# A nanobody against a Rhodobacterales lysozyme

The starting nanobody sat against a largely helical face of a Rhodobacterales lysozyme, whose sequence here may represent a single domain. All structures and binding effects described were computed, and none was measured.

Target: MANERQLDRCLASPVEIPVNTKIAMMAWSWNVGVGAACRSTLVRKVNAGDLLGACHELPRWNRAGGRVIRGLSNRRGAERKLCLSGLG

Starting nanobody: QVQLVESGGGVVQPGRSLRLSCAASGSTSNIRIMGWYRQAPGKQRELVASINLRNGRTNYADSVKGRFTISRDNSKNTMYLQMNSLKPEDTAVYYCYALVAIYLTPYGYVTDEYWGQGTQVTVSS

Predicted starting complex, target first:
Amino acid sequence: MANERQLDRCLASPVEIPVNTKIAMMAWSWNVGVGAACRSTLVRKVNAGDLLGACHELPRWNRAGGRVIRGLSNRRGAERKLCLSGLG
Amino acid sequence: QVQLVESGGGVVQPGRSLRLSCAASGSTSNIRIMGWYRQAPGKQRELVASINLRNGRTNYADSVKGRFTISRDNSKNTMYLQMNSLKPEDTAVYYCYALVAIYLTPYGYVTDEYWGQGTQVTVSS
Repeated sequence: MANERQLDRCLASPVEIPVNTKIAMMAWSWNVGVGAACRSTLVRKVNAGDLLGACHELPRWNRAGGRVIRGLSNRRGAERKLCLSGLG
Repeated sequence: QVQLVESGGGVVQPGRSLRLSCAASGSTSNIRIMGWYRQAPGKQRELVASINLRNGRTNYADSVKGRFTISRDNSKNTMYLQMNSLKPEDTAVYYCYALVAIYLTPYGYVTDEYWGQGTQVTVSS
């Protein structure tokens, strides 16, 4: 709830994002921090109407401490599938 | 169940144009989005352009805006990428992409992604 409202503040048209795509974005933003999410290329693409490109940004968010983390990569993969399911 | 075949790649000098084609075959009625991705050696695959087949909305990477145009011909199940004012930085393998809706559940569509085999574009003097 609080994280959803914070993310919505950096989205141009939050109500026009398909439900599953929005849920994936919220789960991702919860994990990485809303501040970082709002500054991301992902959100810039959402705000430009490029939801497919935004979904494909998720796998890039797989690092901690400068290293690729398999657990994050797996999480981003699941989030990407949910994101894309909203575009069906 | 969707096959994508690219054509039109080649070697050209900077400032020249190329037109890529992607022919879709198989179960094409459920394609929702088509697009072009590219991958330069040692880099991640990136979206170049996409077109939503339900509403015609197009999107472009910042690096190609004003130079590249995506379009489609529904009668031939073919998508095109017109690439004008090519730069060496555009050198990459270009892949056709399709997002396909497979079936609907109470929780949304199940979707699959399909990729072409890629066509090389090389821009060099």

Numbering is sequential along each chain, not an antibody scheme. The binder's Ile33, Tyr97 and Leu99 lay against a hydrophobic patch formed by target Leu52, Leu84 and Leu87. Binder Tyr37 and Glu113 hydrogen-bonded to the target's His56, and Glu113 also paired with its Arg80. CDR2 reached the target backbone at Ala48 and Gly49, while binder Arg32, Arg54 and Tyr109 gathered around the target's last residue, Gly88.

Each mutant was made from the best design so far, the template, and compared with it.

## Mutant 1

According to the prediction, R32K+G108Q+Y109M bound worse than the template. Binder Arg32 had hydrogen-bonded to the backbone of target Gly88, with Tyr109 resting on the same residue. Lysine keeps the charge but lacks arginine's broad hydrogen-bonding head, and methionine offers no flat ring. The mutant had no reliable pose, so these are only possible causes.

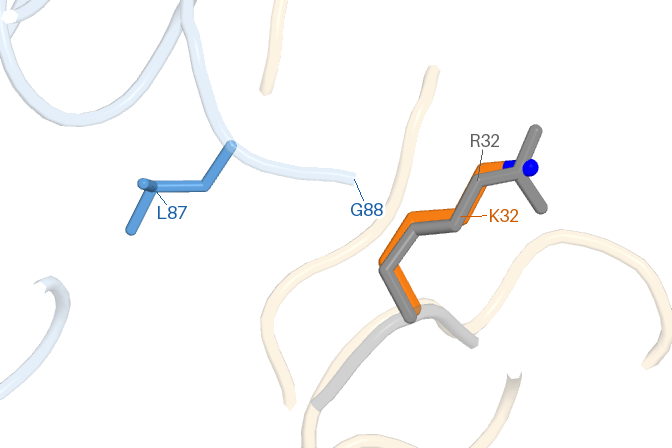
R32K near target Leu87 and Gly88, with the old side chain gray, the new one orange and target residues blue. Only one of the repeated predictions is pictured each time, with dashes for its possible hydrogen bonds; only those that persist from model to model count as bonds in the text.

## Mutant 2

I33N+L53S+T111S was evaluated next, and the computed call was strongly unfavorable. Binder Ile33 had nestled against target Leu52 and Leu87, whereas Leu53 and Thr111 contributed little contact. No dependable pose emerged, but a polar amide facing two leucines was the likeliest culprit.

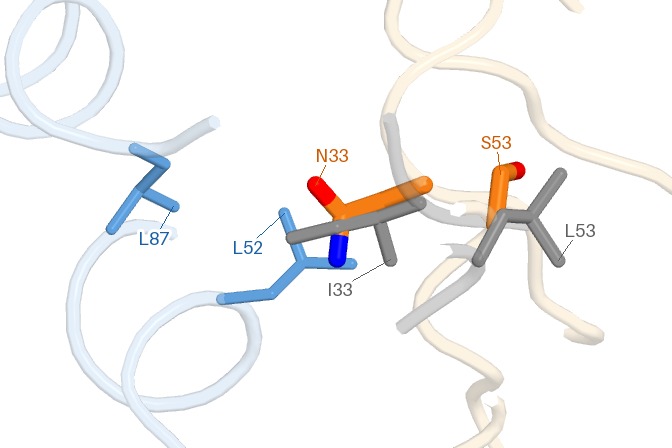
I33N and L53S, with target Leu52 and Leu87.

## Mutant 3

R54S+A101Y+Y107S was predicted to hurt binding. Serine probably could not reach the backbone of target Gly88 as binder Arg54 had, and a tyrosine at 101 may have crowded that corner. Binder Tyr107 had bonded to target Asn20 through its main chain, which serine could in principle also do. The pose was too uncertain to check.

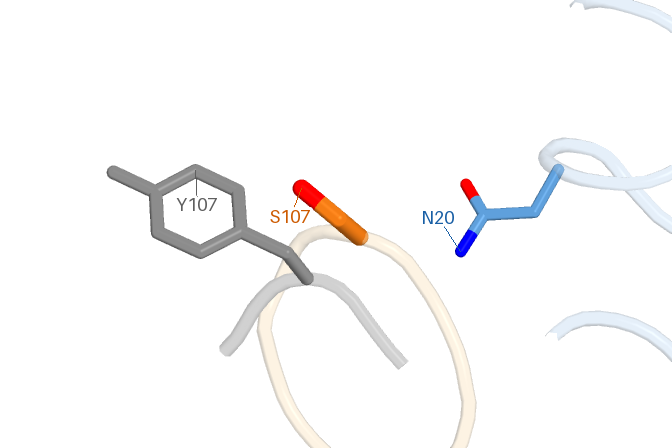
Y107S overlaid on the template's pose, beside target Asn20.

## Mutant 4

Carrying R32A+Y97E+Y109M, the modelled complex appeared far less stable than the template and had no well-defined pose. Alanine removed the binder side chain that had bonded to target Gly88. Glutamate replaced a ring lying on target Leu52 and His56 with a charge, presumably costly to bury there.

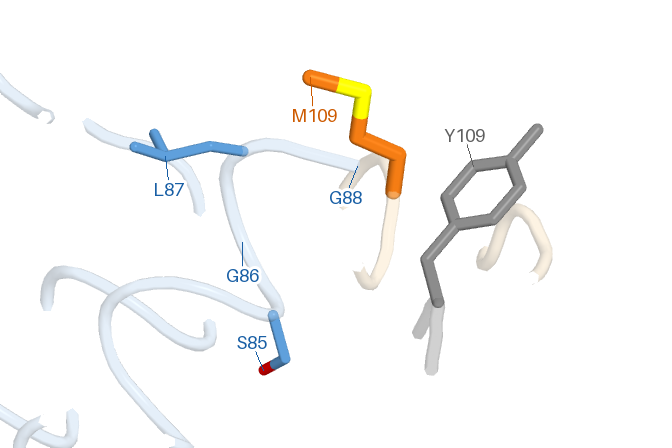
Y109M overlaid on the template's pose, with target Ser85 through Gly88.

## Mutant 5

For N59A+T111N+E113Y, predicted binding was sharply down. Binder Asn59 had bonded to the backbone of target Gly49, and Glu113 to target His56 and Arg80. Alanine has no side-chain donor and tyrosine cannot form the salt bridge, so two separate anchors were probably weakened. The mutant could not be placed with confidence.

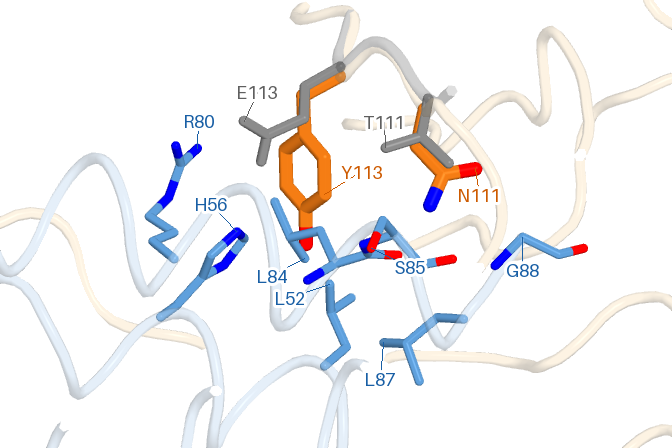
E113Y and T111N overlaid on the template's pose, near target His56, Arg80 and Leu84.

## Mutant 6

I33Y was predicted to be a better binder than the template. Tyrosine kept isoleucine's contacts with target Leu52 and Leu87, and binder Leu47 now reached target Leu52 too. The broader ring plausibly covered the leucines more fully. As a lone change it earned the credit, and this mutant became the template.

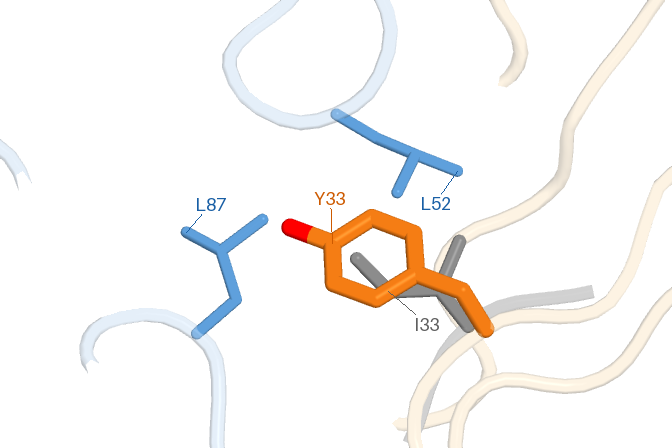
I33Y against target Leu52 and Leu87.

## Mutant 7

By the prediction, R57T+T111S+E113Q bound much worse than the template, with no trustworthy pose. Binder Arg57 had bonded to the backbone of target Ala48, probably beyond threonine's reach. Glutamine at 113 preserved glutamate's shape but gave up the charge that paired with target Arg80. Neither change was tested alone.

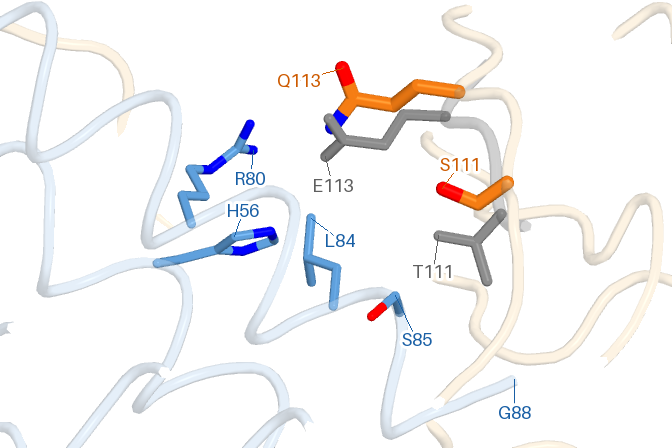
E113Q and T111S overlaid on the template's pose, near target His56, Arg80 and Leu84.

## Mutant 8

The computed verdict on R57N+N59H+Y109W was favorable. Binder Asn57 let go of the target, but His59 bonded to the backbone of target Ala48 and Gly49 and lay against Gly49 and Asp50. In the template, Asn59 had only leaned on Asp50, so histidine seemed to take over Arg57's job. Binder Trp109 stayed on target Gly88, while Leu47 lost its contact with target Leu52. All three changes were carried forward, their separate contributions unknown.

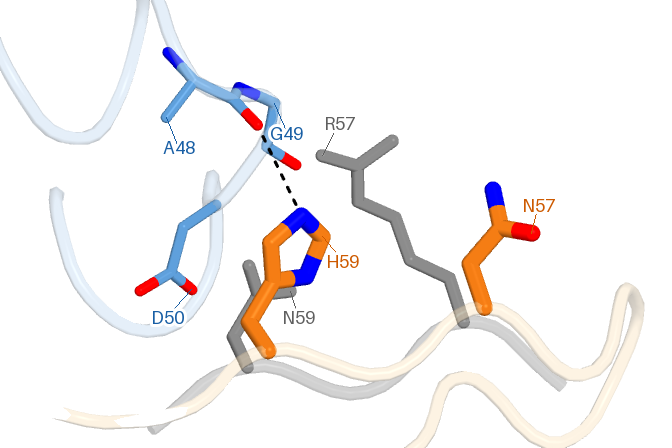
N59H and R57N beside target Ala48, Gly49 and Asp50.

## Mutant 9

R32T+Y33M+W109T hurt predicted binding badly, although most contacts survived. Binder Thr32 bonded to the backbone of target Leu87 instead of Gly88, Met33 still met both target leucines, and Thr109 still touched Gly88. Binder His59 stopped resting on target Gly49. Smaller side chains may have buried less surface while reaching the same partners.

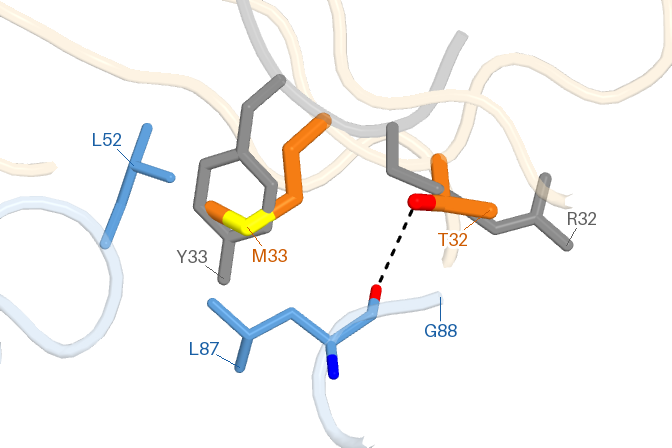
R32T and Y33M, with target Leu52, Leu87 and Gly88.

## Mutant 10

With Y97W alone, the modelled complex looked far less stable than the template and lost any clear pose. Binder Tyr97 had lain on target Leu52 and His56 and hydrogen-bonded to the histidine. Tryptophan is bulkier and lacks the hydroxyl, so this site seemed to need tyrosine's particular fit, beyond simply an aromatic ring.

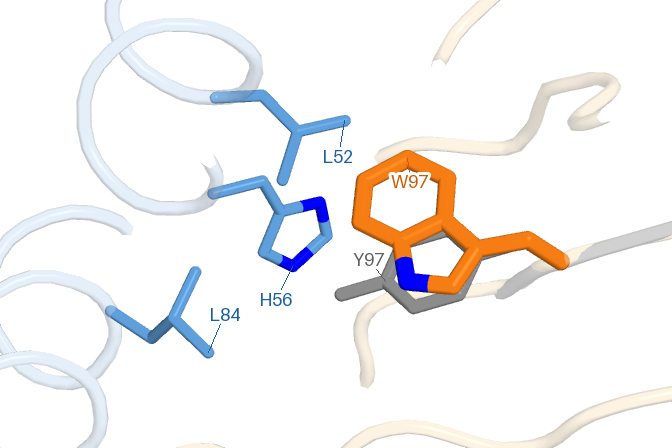
Y97W overlaid on the template's pose, with target Leu52, His56 and Leu84.

## Mutant 11

The call for S50N+Y97Q+E113W was that predicted binding fell steeply. Binder Ser50 had only grazed the target, but Tyr97 and Glu113 had both bonded to its His56. Glutamine removed the ring over target Leu52, and tryptophan removed the partner for target Arg80. Either could explain the result, and no convincing pose remained to distinguish them.

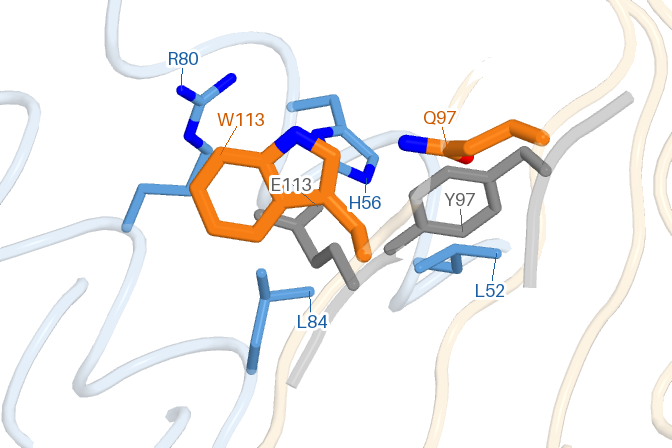
E113W and Y97Q, with target Leu52, His56, Arg80 and Leu84.

## Mutant 12

L53A+A101V+Y103R came out as a better predicted binder than the template. Binder positions 53 and 103 made no lasting target contact before or after, and Val101 sat on target Gly88 as alanine had. Binder Trp109, however, gained packing and a backbone-to-backbone hydrogen bond with target Ser85, while Glu113 lost its bond to target His56. The benefit may have been indirect, through a resettling of CDR3. This mutant became the template.

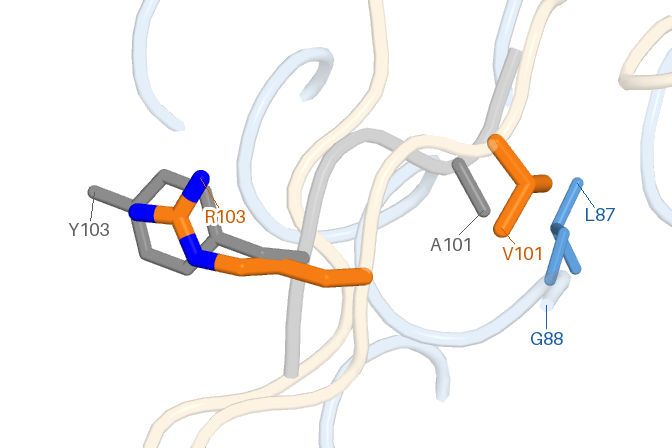
A101V and Y103R, with target Leu87 and Gly88.

## Mutant 13

According to the prediction, N30G+I102V+T111N bound about the same as the template, which was retained. Binder positions 30 and 102 stayed clear of the target. Asn111 added hydrogen bonds to the backbone of target Leu84 and Leu87, and binder Trp109 reached Leu87. The new bonds may merely have replaced bonds to water.

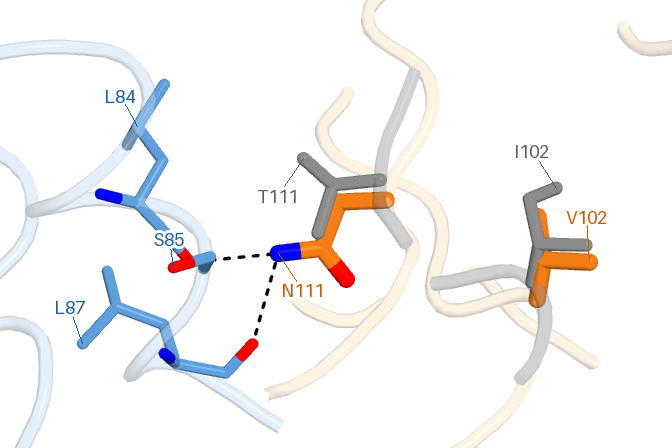
T111N and I102V, with target Leu84, Ser85 and Leu87.

## Mutant 14

G108Y+W109T+E113Y drew a strongly unfavorable prediction, and its pose was unresolved. It removed both the binder's indole over target Ser85 and Gly88 and its salt bridge to target Arg80. Replacing the flexible Gly108 may also have strained the loop.

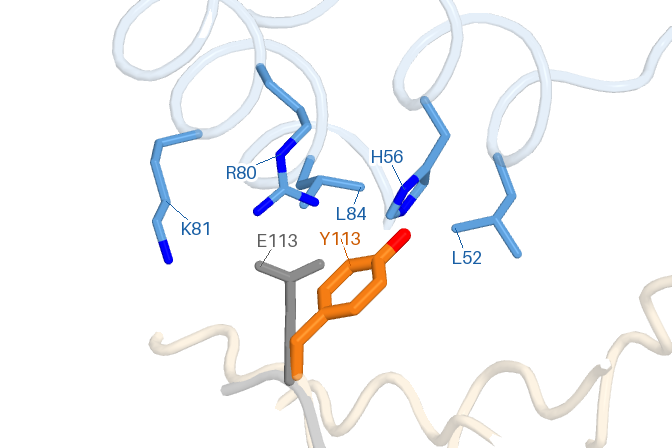
E113Y overlaid on the template's pose, near target His56, Arg80 and Leu84.

## Mutant 15

N30G was essentially neutral for predicted binding, and the template stood. Neither residue at binder position 30 held a contact with the target. Binder His59 lost its hold on target Gly49, a shift that the local contacts did not explain.

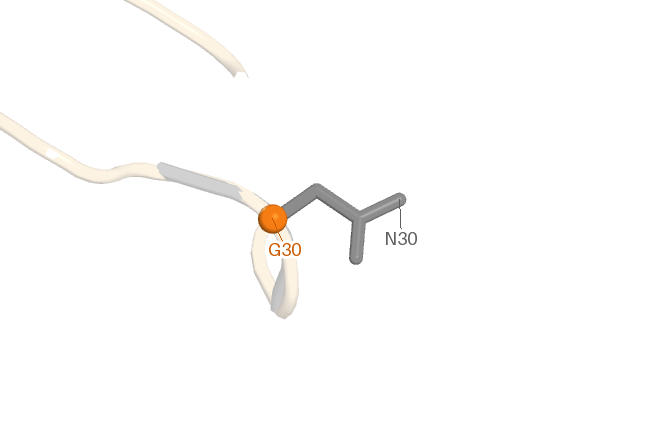
N30G, with no target residue close enough to draw.

## Mutant 16

Carrying R32G+Y33F+R54K, the modelled complex appeared much less stable than the template, with no settled pose. Both binder arginines had bonded to the backbone of target Gly88, and Arg32 also to Leu87. Phenylalanine should still suit the target leucines, so losing the arginines was the more plausible cause, though a role for Tyr33's hydroxyl remained possible.

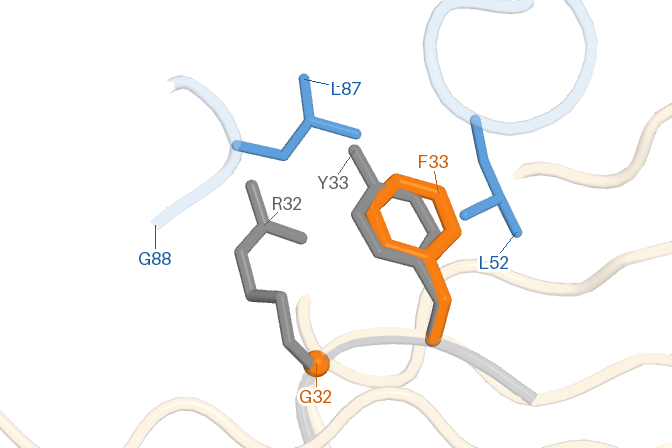
Y33F and R32G overlaid on the template's pose, with target Leu52, Leu87 and Gly88.

## Mutant 17

For Y107F+G108S+W109S, computed binding was far down. Binder Phe107 and Ser108 made no stable contact, and the bond to target Asn20 vanished. Ser109 merely brushed target Ser85, where tryptophan had bonded and spanned across to Gly88. Both lost bonds had used the binder's main chain, suggesting that the loop itself had shifted.

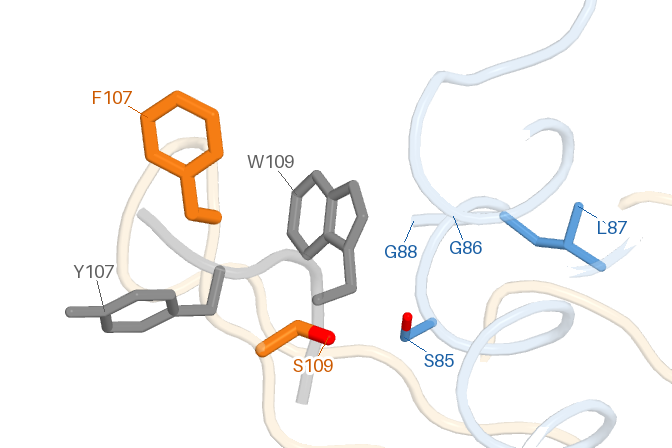
W109S and Y107F, with target Ser85 through Gly88.

## Mutant 18

Y33H+H59F+G108S was a far worse predicted binder than the template. Binder His33 bonded to the backbone of target Leu87 but left Leu52. Phe59 still covered target Gly49 and Asp50 but could not supply histidine's hydrogen bond. Ser108 made no lasting contact, and the binder's bonds to target Asn20, Ser85 and, from Arg32, Gly88 disappeared. New bonds to target His56 and Arg60 evidently did not compensate.

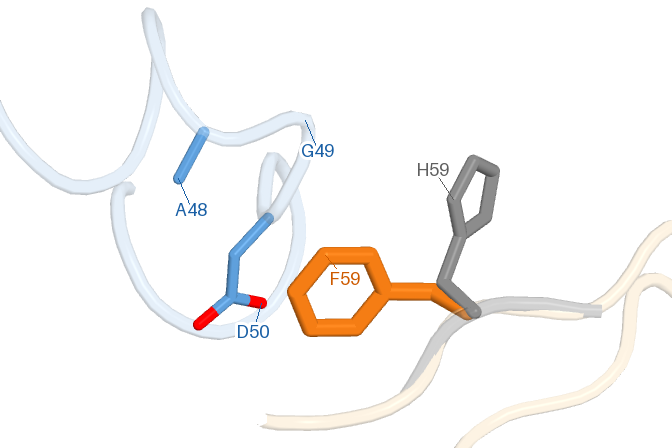
H59F, with the template overlaid on the mutant's pose, beside target Ala48, Gly49 and Asp50.

## The design and its target

The best design was mutant 12, carrying I33Y+L53A+R57N+N59H+A101V+Y103R+Y109W. It was predicted to bind far better than the starting nanobody, with moderate confidence in the modelled interface.

Final nanobody: QVQLVESGGGVVQPGRSLRLSCAASGSTSNIRYMGWYRQAPGKQRELVASINARNGNTHYADSVKGRFTISRDNSKNTMYLQMNSLKPEDTAVYYCYALVVIRLTPYGWVTDEYWGQGTQVTVSS

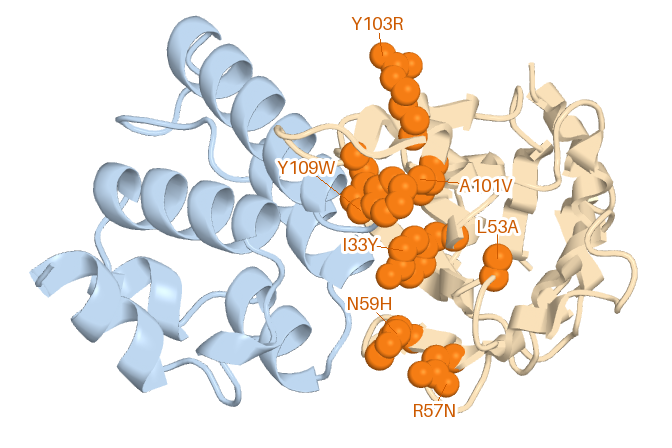
The final complex, with the target pale blue, the binder pale orange and side chains that differ from the start as orange spheres.

The predictions favored broad cover of the target's leucines: tyrosine at binder 33 over Leu52 and Leu87, and tyrosine at 97 over Leu52 and His56. These two positions had the clearest evidence, from single changes. Binder Leu99 on target Leu84 and Tyr37 on target His56 completed the patch but were never varied.

Around it, on evidence from combined changes, the predictions favored hydrogen-bond donors for the target's exposed backbone: arginines at binder 32 and 54 for Gly88, and histidine at 59 for Gly49. They also favored glutamate at 113 opposite target Arg80, and tryptophan at 109 over target Ser85 and Gly88, with Tyr107 and Gly108 kept beside it. Binder position 30 tolerated glycine, and Arg57 could be spared in a design with His59.

The predictions argued against small polar or charged side chains on the leucines, tryptophan at 97, a small residue at 109, and removal of either Arg32 or the charge at 113. Extra hydrogen bonds did not by themselves ensure better predicted binding.